Q: A tyrosine on a helix lies beside a patch of greasy strand residues in our target, a DUF4268 domain-containing protein. The binder is an 80-residue helical miniprotein.

Target sequence: MQVIDRARDYGFLGREFLVWLWYKSQTNQGRFSLGEAGEGELWFDCRVVLQSEEEGTEKVICMGEKSNLREARFALAEYKSVTEAMLKLIIGDDEWSFTLDSTWMNFRSFKTPKVVQDNDKDPEGLFYEKFQLIEKALSAMDFIYASFIKIRLSPEWSSEELPALVKWIKKGK

Starting binder: MLFDRLNIPFLPARHVALAELLAAAEEGGEPATEEEYDEALAEFLDPEDDEELALRRYSSIFEDNPEDFEYFKKYIERLR

This is the structural model for those sequences.
């Protein structure tokens, strides 16, 4: 059975990651260690979707300039989770935007930093420059996910990280 | 593996490996080690599935840029 088909059965964990990511972003001023890329920023941007685990239940869609934290945290306190989020990644002067969903851990609506080449003159070369930029963003997100794995598998998850995350959720009420 | 040659991590495999280890730890009561995670992850990184998974991932990434997806398909053919 392919990994993609099995990932659907573990959608709760993808939602855990997105809630944790939002918490870490908000409490650490967007800053994340990105391994070889150094330090970068990751922000939840103009659209965040929250939903209960049960299919067909009511959604909360928070939209606007920077996600509306009050409304979204109220939804978290009512036991909804983040199912989809538009993210902004910043490394130095470079900025990416993309949507990450919790069920498949897929990226959509991917926007890279500007490339200097004119695509009319060398479209294949322009593709390779974009591809290198996409790889950089994917590697950054993988490193952040690896950081989540380390804390999620550690004793500190239950003793420190999860209690702090729950307090953060309640504080937004 | 194709993902190694593309230098691109594959988040769905990491996600499933973590979920399987968490389920096992709940039954056994002990936290998984990094070695146990790496072994679980290797189970889901099947070289025969790499190209299909890369195509699915990048079709989503390039959903607004189908010309770039065609270039990507040519690129991965060159890596074979």
């Amino acid at each position: 059975m392919q990994v993609i088909d099995r990932a659907r059965d573990y959608g709760f964990l993808g939602r855990e990651f997105l809630v944790w990511l939002w918490y870490k972003s908000q409490t650490n001023q967007g800053r994340f260690s990105l391994g070889e890329a150094g330090e970068g920023e990751l922000w939840f941007d103009c659209r965040v979707v929250l939903q209960s685990e049960e299919e067909g239940t009511e959604k909360v869609i928070c939209m606007g300039e920077k996600s509306n934290l009050r409304e979204a945290r109220f939804a978290l306190a009512e036991y909804k989770s983040v199912t989809e989020a538009m993210l902004k990644l910043i490394i130095g002067d470079d900025e990416w935007s993309f949507t990450l969903d919790s069920t498949w851990m897929n990226f959509r609506s991917f926007k890279t930093p500007k490339v200097v080449q004119d695509n009319d003159k060398d479209p294949e070369g322009l593709f390779y420059e974009k591809f290198q930029l996409i790889e950089k963003a994917l590697s950054a997100m993988d490193f952040i996910y690896a950081s989540f794995i380390k804390i999620r598998l550690s004793p500190e998850w239950s003793s420190e990280e999860l209690p702090a995350l729950v307090k953060w959720i309640k504080k937004g009420k | 593996m194709l993902f190694d040659r593309l230098n691109i991590p594959f988040l769905p495999a990491r996600h499933v490996a973590l979920a399987e280890l968490l389920a096992a730890a709940e039954e056994g009561g002990e936290p998984a080690t990094e070695e146990e995670y790496d072994e679980a992850l290797a189970e889901f990184l099947d070289p025969e599935d790499d190209e299909e998974l890369a195509l699915r991932r990048y079709s989503s990434i390039f959903e607004d840029n189908p010309e770039d997806f065609e270039y990507f398909k040519k690129y991965i053919e060159r890596l074979r």

How do they meet?

A: That tyrosine is the target's Tyr145. Binder helix 1 lies against it and the target's N-terminal helix, while binder helices 3 and 4 cover target Phe127 and Phe131. All structures and effects on binding here are computed, not measured. Each round makes substitutions in the parent, the best binder so far.

Q: What does Ala19Leu+Phe72Tyr do?

A: It comes out level in the prediction, so the parent stays. In helix 1, Ala19 rests on target Tyr10, but leucine finds no steady partner and the pose shifts. In helix 4, Tyr72 keeps phenylalanine's contacts with target Phe127 and Phe131.

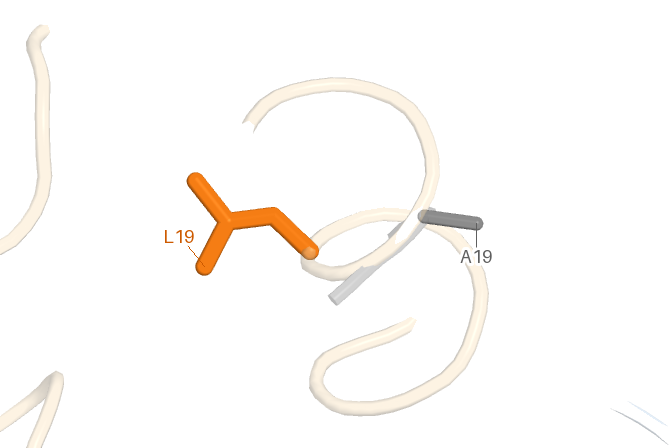
Ala19Leu, old binder overlaid on the new pose, with old side chains gray, new ones orange and target residues blue, though none is near enough to draw here. In every panel, a dashed line is a polar contact in that particular model; the description keeps to bonds found in a majority of the models.

Q: And Pro9Ile+His15Glu+Glu20Asp+Ser60Ile?

A: The prediction hardly moves, and none is kept. Glu15 loses histidine's hydrogen bonds to target Tyr10 and Tyr145, and the shorter Asp20 loses the salt bridge to target Arg6. New contacts may compensate: Ile9 reaches target Met141 and Asp142, and Ile60 meets target Asn106 and Arg108.

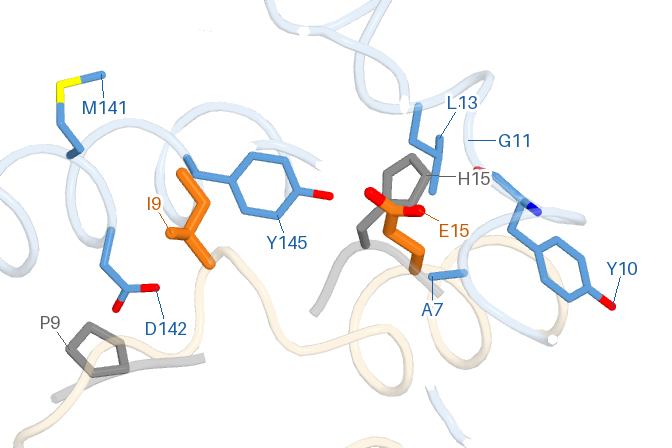
His15Glu and Pro9Ile with target Tyr10, Leu13, Met141, Asp142 and Tyr145.

Q: What about Leu11Ile+Phe44Ile?

A: Another predicted tie leaves the parent in place. The binder's loop residue 11 leaves target Met105, Phe107 and Tyr145, and residue 44 in helix 2 leaves target Val3 and Arg6. The pose shifts, and a new salt bridge from binder Arg57 to target Asp142 may offset the losses.

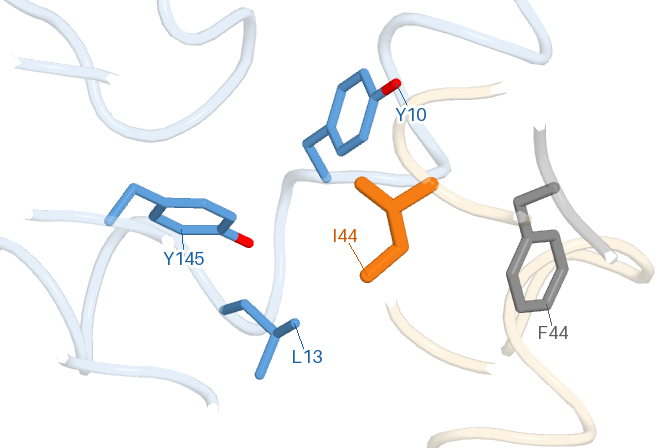
Phe44Ile near target Tyr10, Leu13 and Tyr145, old binder overlaid on the new pose.

Q: How does Ile8Leu+Leu11Met fare?

A: It draws even in the prediction and is set aside. Binder residue 8 contributes little either way. Flexible Met11 keeps target Met105 and Tyr145 while trading Phe107 for Phe17, much the same greasy contact.

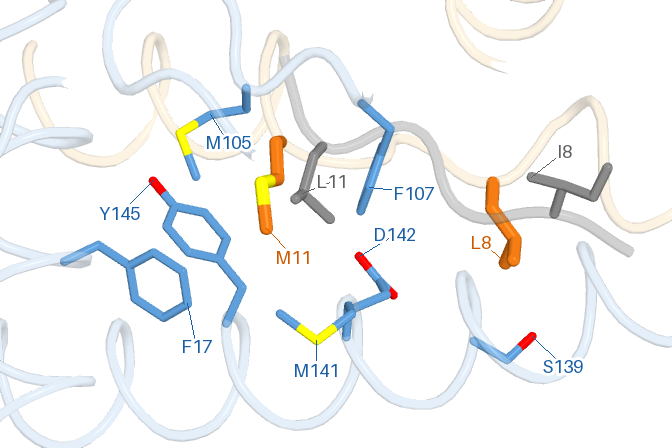
Leu11Met and Ile8Leu with target Phe17, Met105, Phe107 and Tyr145.

Q: And Leu11Phe+Glu20Asp?

A: With no real predicted change, the parent stands. Phe11 holds target Met105 and Phe107 but not Tyr145. This time Asp20 preserves the bridge to target Arg6 and hydrogen-bonds to target Tyr10. Position 11 seems tolerant of different hydrophobic shapes.

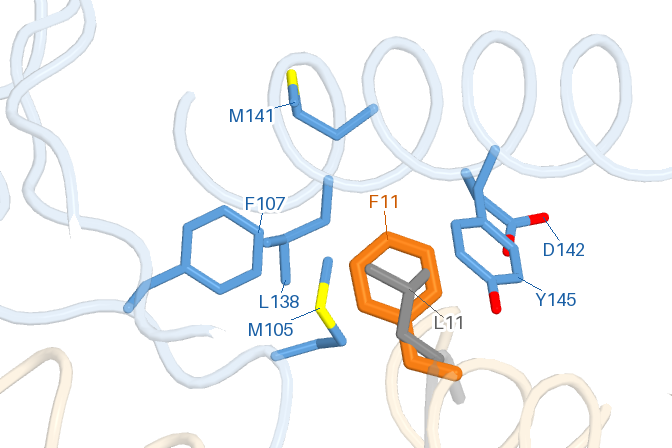
Leu11Phe with target Met105, Phe107 and Tyr145.

Q: What comes of His15Gln+Tyr37Phe?

A: This pair comes out ahead in the prediction and becomes the parent. Gln15 keeps histidine's hydrogen bond to the target's Tyr10 backbone but withdraws from Met105 and Tyr145. Phe37, in helix 2, covers target Ile149 and Leu153 as tyrosine does.

The binder's loop gains backbone hydrogen bonds, from Asn7 to target Glu135 and from Phe10 to target Asp142. Phe10's ring sits in a pocket of target Phe17, Leu100, Met105, Phe107, Met141 and Tyr145. Glutamine may leave the loop room to settle, though neither substitution is tested alone.

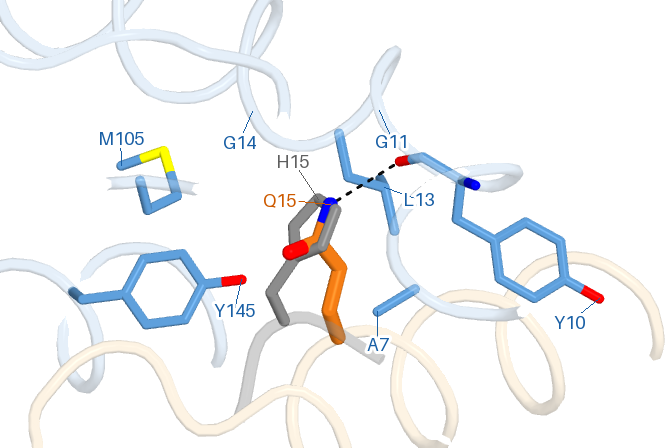
His15Gln with target Tyr10, Leu13, Met105 and Tyr145.

Q: Where does Asn7Arg+Phe10Ile+Pro12Ala+Asp49Ser land?

A: Behind the parent in the prediction, so it is dropped. Ile10 vacates the pocket, plausibly the main cost. Arg7 hydrogen-bonds to target Ser139 but loses the backbone bond to Glu135. Binder residues 12 and 49 only graze the target before and after.

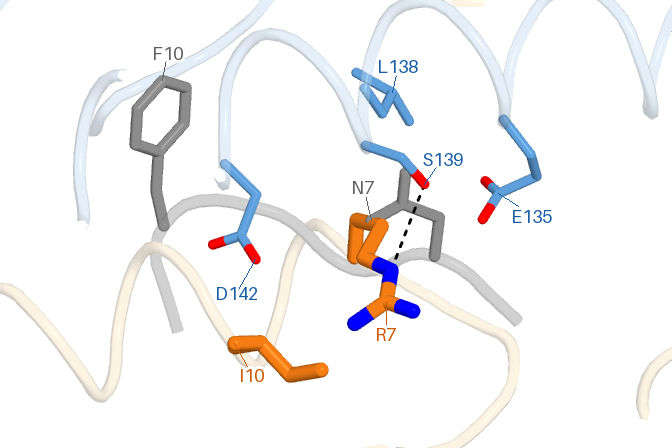
Phe10Ile and Asn7Arg near target Glu135, Leu138, Ser139 and Asp142, old binder overlaid on the new pose.

Q: What of Pro31Ser+Phe62Leu+Asn65Trp+Arg78Phe?

A: The prediction puts it far behind, and the parent stays. Phe78, in helix 4, cannot make arginine's salt bridge to target Glu124 or its hydrogen bond to Tyr128. Leu62 loses target Phe127. Ser31 trades contact with target Pro155 for a bond to the Leu153 backbone, and Trp65 leans on target Lys130, apparently too little compensation.

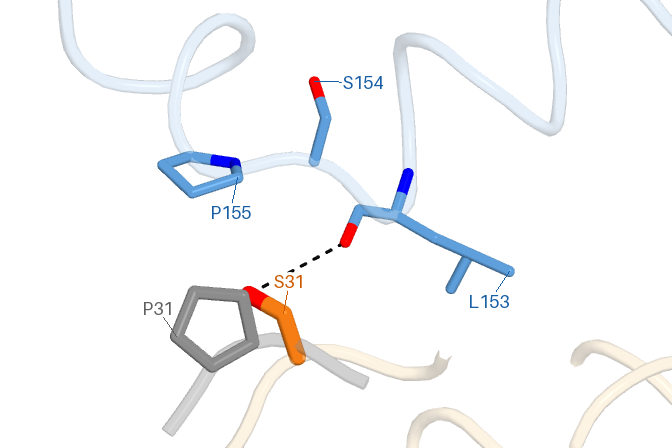
Pro31Ser with target Leu153, Ser154 and Pro155.

Q: And Phe10Met+Gln15Arg+Leu53Trp+Tyr58Asp?

A: It falls far behind in the prediction and is discarded. The model cannot place this binder reliably, so only the old contacts offer clues. The pocket's ring is gone, Gln15 gives way to a long cation, and a charge replaces Tyr58 of helix 3, which covers target Phe131 and Leu138. Any could be responsible.

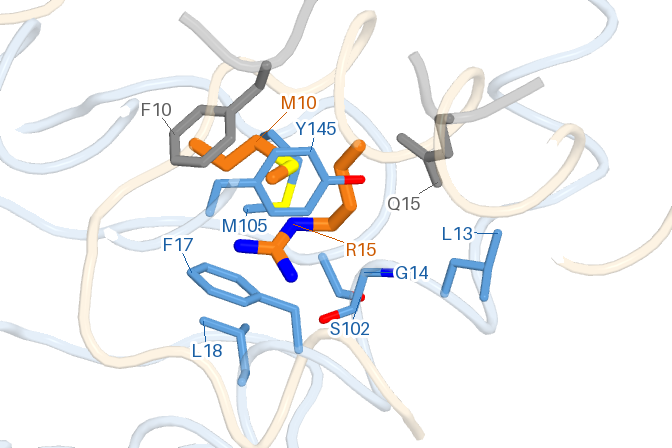
Phe10Met and Gln15Arg overlaid on the parent's pose, near target Leu13, Phe17, Met105 and Tyr145.

Q: How about Ile8Glu+Tyr71Arg?

A: This one trails in the prediction and is not kept. Residue 8 has no steady partner either way. In helix 4, Arg71 gains a salt bridge to target Glu124 and still touches Phe127, but loses Pro123, and the pose shifts. A flat ring probably suits this surface better.

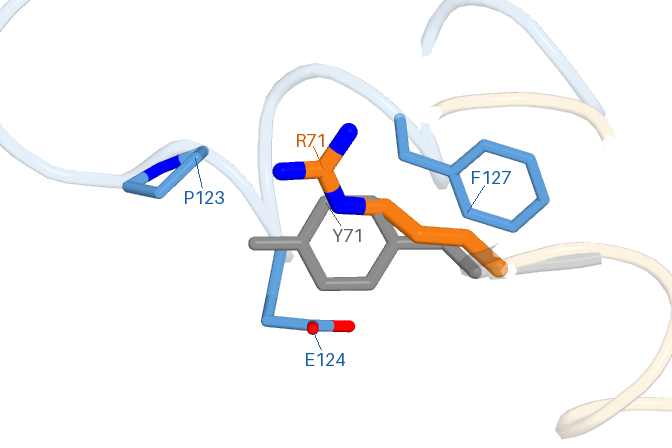
Tyr71Arg with target Pro123, Glu124 and Phe127.

Q: What happens with Leu18Asn+Ala32Leu+Phe62Met+Tyr71His?

A: The variant comes out behind in the prediction, leaving the parent unchanged. In helix 1, Leu18 fits among target Leu13, Ile149 and Leu153, whereas polar asparagine retains only Ile149, likely a poor match for that greasy patch. His71 loses target Pro123, Met62 keeps phenylalanine's partners, and Leu32 makes no lasting contact.

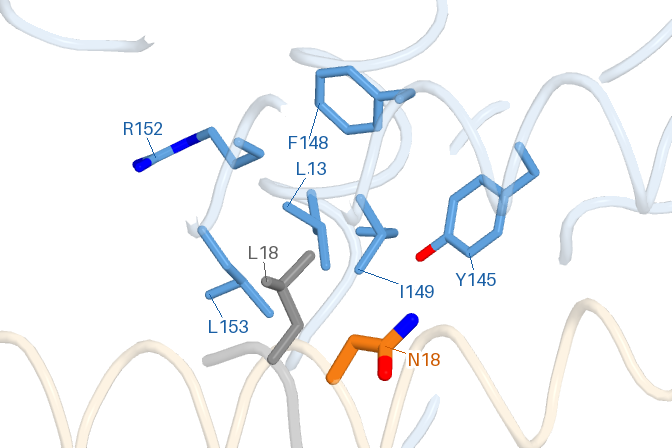
Leu18Asn with target Leu13, Ile149 and Leu153.

Q: And Asp49Ser+Tyr75Leu?

A: It is predicted to finish behind, so neither is kept. Leu75, in helix 4, still meets target Tyr128 and Phe131, and residue 49 remains marginal. Binder Phe10 loses pocket contacts while Leu11 moves in, but the local contacts do not explain why.

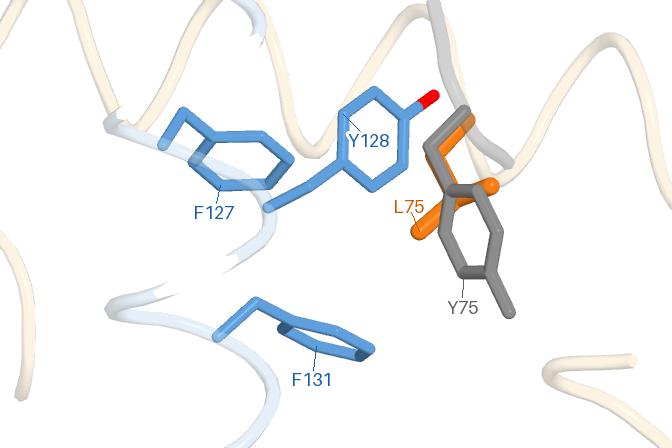
Tyr75Leu with target Phe127, Tyr128 and Phe131.

Q: What does Arg14Met+Asp49Ser give?

A: A design behind the parent in the prediction, also dropped. In helix 1, Met14 keeps arginine's contacts with target Tyr145 and Ile149 but cannot form its salt bridge to Asp142. Binder Phe10 again loses pocket contacts. Since Ser49 appears in several trailing designs, it may share the blame.

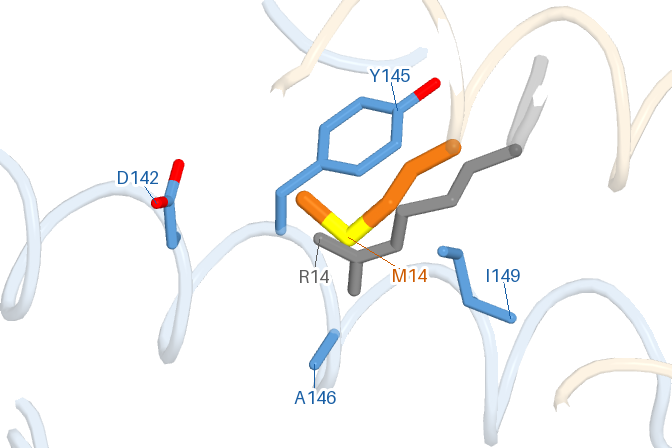
Arg14Met with target Asp142, Tyr145 and Ile149.

Q: How does Asn7Val+Phe44Trp+Ser60Met+Glu63Gln do?

A: The prediction places it ahead, making it the new parent. Val7 keeps the backbone bond to target Glu135 and now nestles against that residue as well as Leu138 and Ser139. The larger Trp44 spans target Val3 and Arg6. Met60, in helix 3, trades a bond to the target's Phe107 backbone for contact with Asn106 and Arg108, while Gln63 has no steady partner. Broader packing may explain the gain, but no substitution can be singled out.

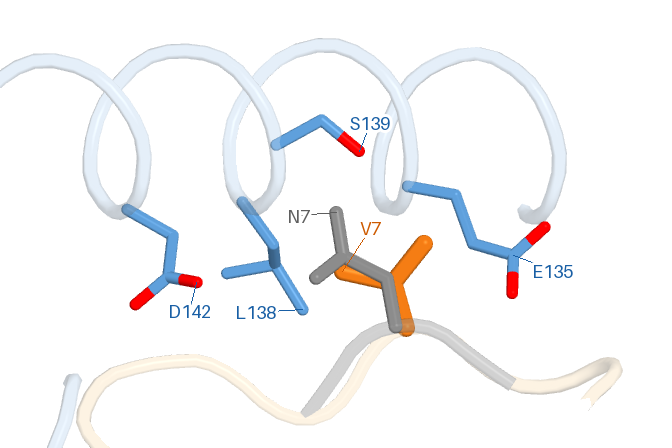
Asn7Val with target Glu135, Leu138, Ser139 and Asp142.

Q: What about Ala19Ser+Asp46Tyr+Arg57Tyr+Glu67Gln?

A: It lands far behind in the prediction and is rejected. Tyr57, in helix 3, keeps arginine's bond to the target's Trp104 backbone but loses the Asn106 hydrogen bond and the Met105 contact. Ser19 leaves target Tyr10, binder residues 46 and 67 lose faint contacts, and the pose shifts.

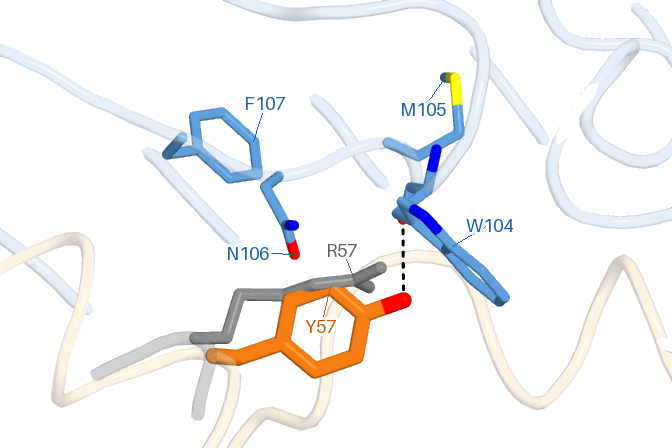
Arg57Tyr with target Trp104, Met105, Asn106 and Phe107.

Q: And Pro9Ala+Val16Lys+Leu22Phe+Phe72Leu?

A: The parent stays, with this variant far behind in the prediction. Lys16, in helix 1, puts a positive charge beside target Arg6, where valine fits without repulsion. Ala9 loses target Phe107 and Leu138, and the hold of binder Phe10 loosens. Phe22 and Leu72 keep the old partners.

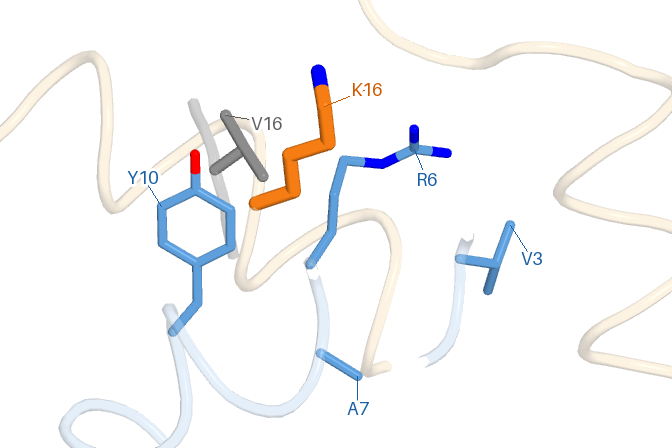
Val16Lys with target Val3, Arg6, Ala7 and Tyr10.

Q: How does Arg14Met+Met60Tyr turn out?

A: It comes out behind in the prediction and is not adopted. Met14 again forfeits the bridge to target Asp142, and Tyr60 keeps target Asn106 but loses Arg108. Both Met14 variants trail, suggesting that the charge matters, although each carries another substitution.

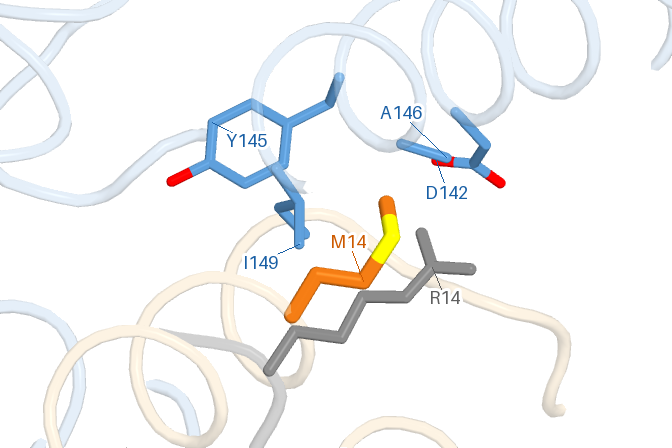
Arg14Met with target Asp142, Tyr145, Ala146 and Ile149.

Q: What of Leu6Ala+Glu20Gly+Phe62Tyr+Tyr71Arg?

A: Predicted far behind, it leaves the parent in place. Ala6 no longer reaches target Phe131. Gly20 removes the bridge to target Arg6 and may destabilize helix 1. Tyr62 keeps phenylalanine's partners, while Arg71 again exchanges target Pro123 for a bridge to Glu124.

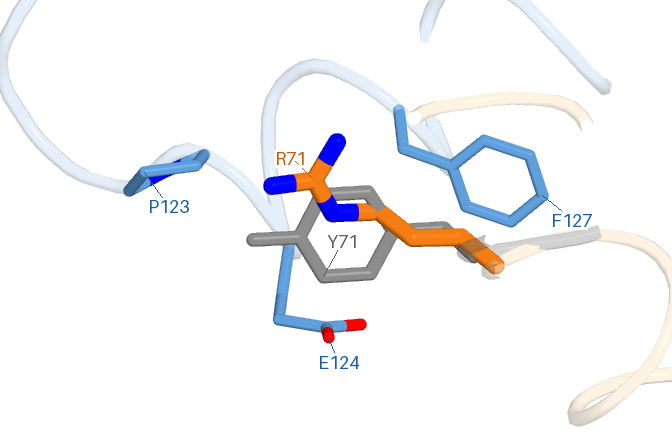
Tyr71Arg with target Pro123, Glu124 and Phe127.

Q: Which design is best overall?

A: The one carrying Asn7Val+His15Gln+Tyr37Phe+Phe44Trp+Ser60Met+Glu63Gln, which comes out far ahead of the start in the prediction, with a confidently modelled interface.

Final binder: MLFDRLVIPFLPARQVALAELLAAAEEGGEPATEEEFDEALAEWLDPEDDEELALRRYSMIFQDNPEDFEYFKKYIERLR

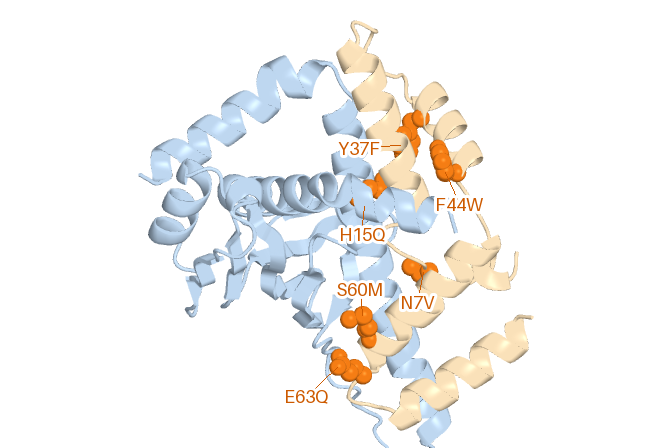
The final complex, target pale blue and binder pale orange, with side chains that differ from the start as orange spheres.

Q: So what does this target want from a binder?

A: Reading across grouped substitutions, the predictions favor broad hydrophobic cover secured by polar contacts. Binder Phe10 fills the pocket beside target Tyr145, supported by Val7, Pro9 and the loop's backbone hydrogen bonds. Binder Leu18 and Phe37 cover target Ile149 and Leu153, and aromatic rings at binder positions 58, 62, 71, 72 and 75 line the helix bearing target Phe127 and Phe131. Glutamine at 15, tryptophan at 44 and methionine at 60 belong to the favored combinations.

The favored charge pairs join binder Arg14 to target Asp142, binder Arg78 to target Glu124, and an acid at binder position 20 to target Arg6, with binder Arg57 hydrogen-bonding near target Trp104. The predictions argue against removing the rings at binder positions 10 and 71, putting polar side chains at 18 or 58, neutralizing Arg14, or placing a positive charge beside target Arg6.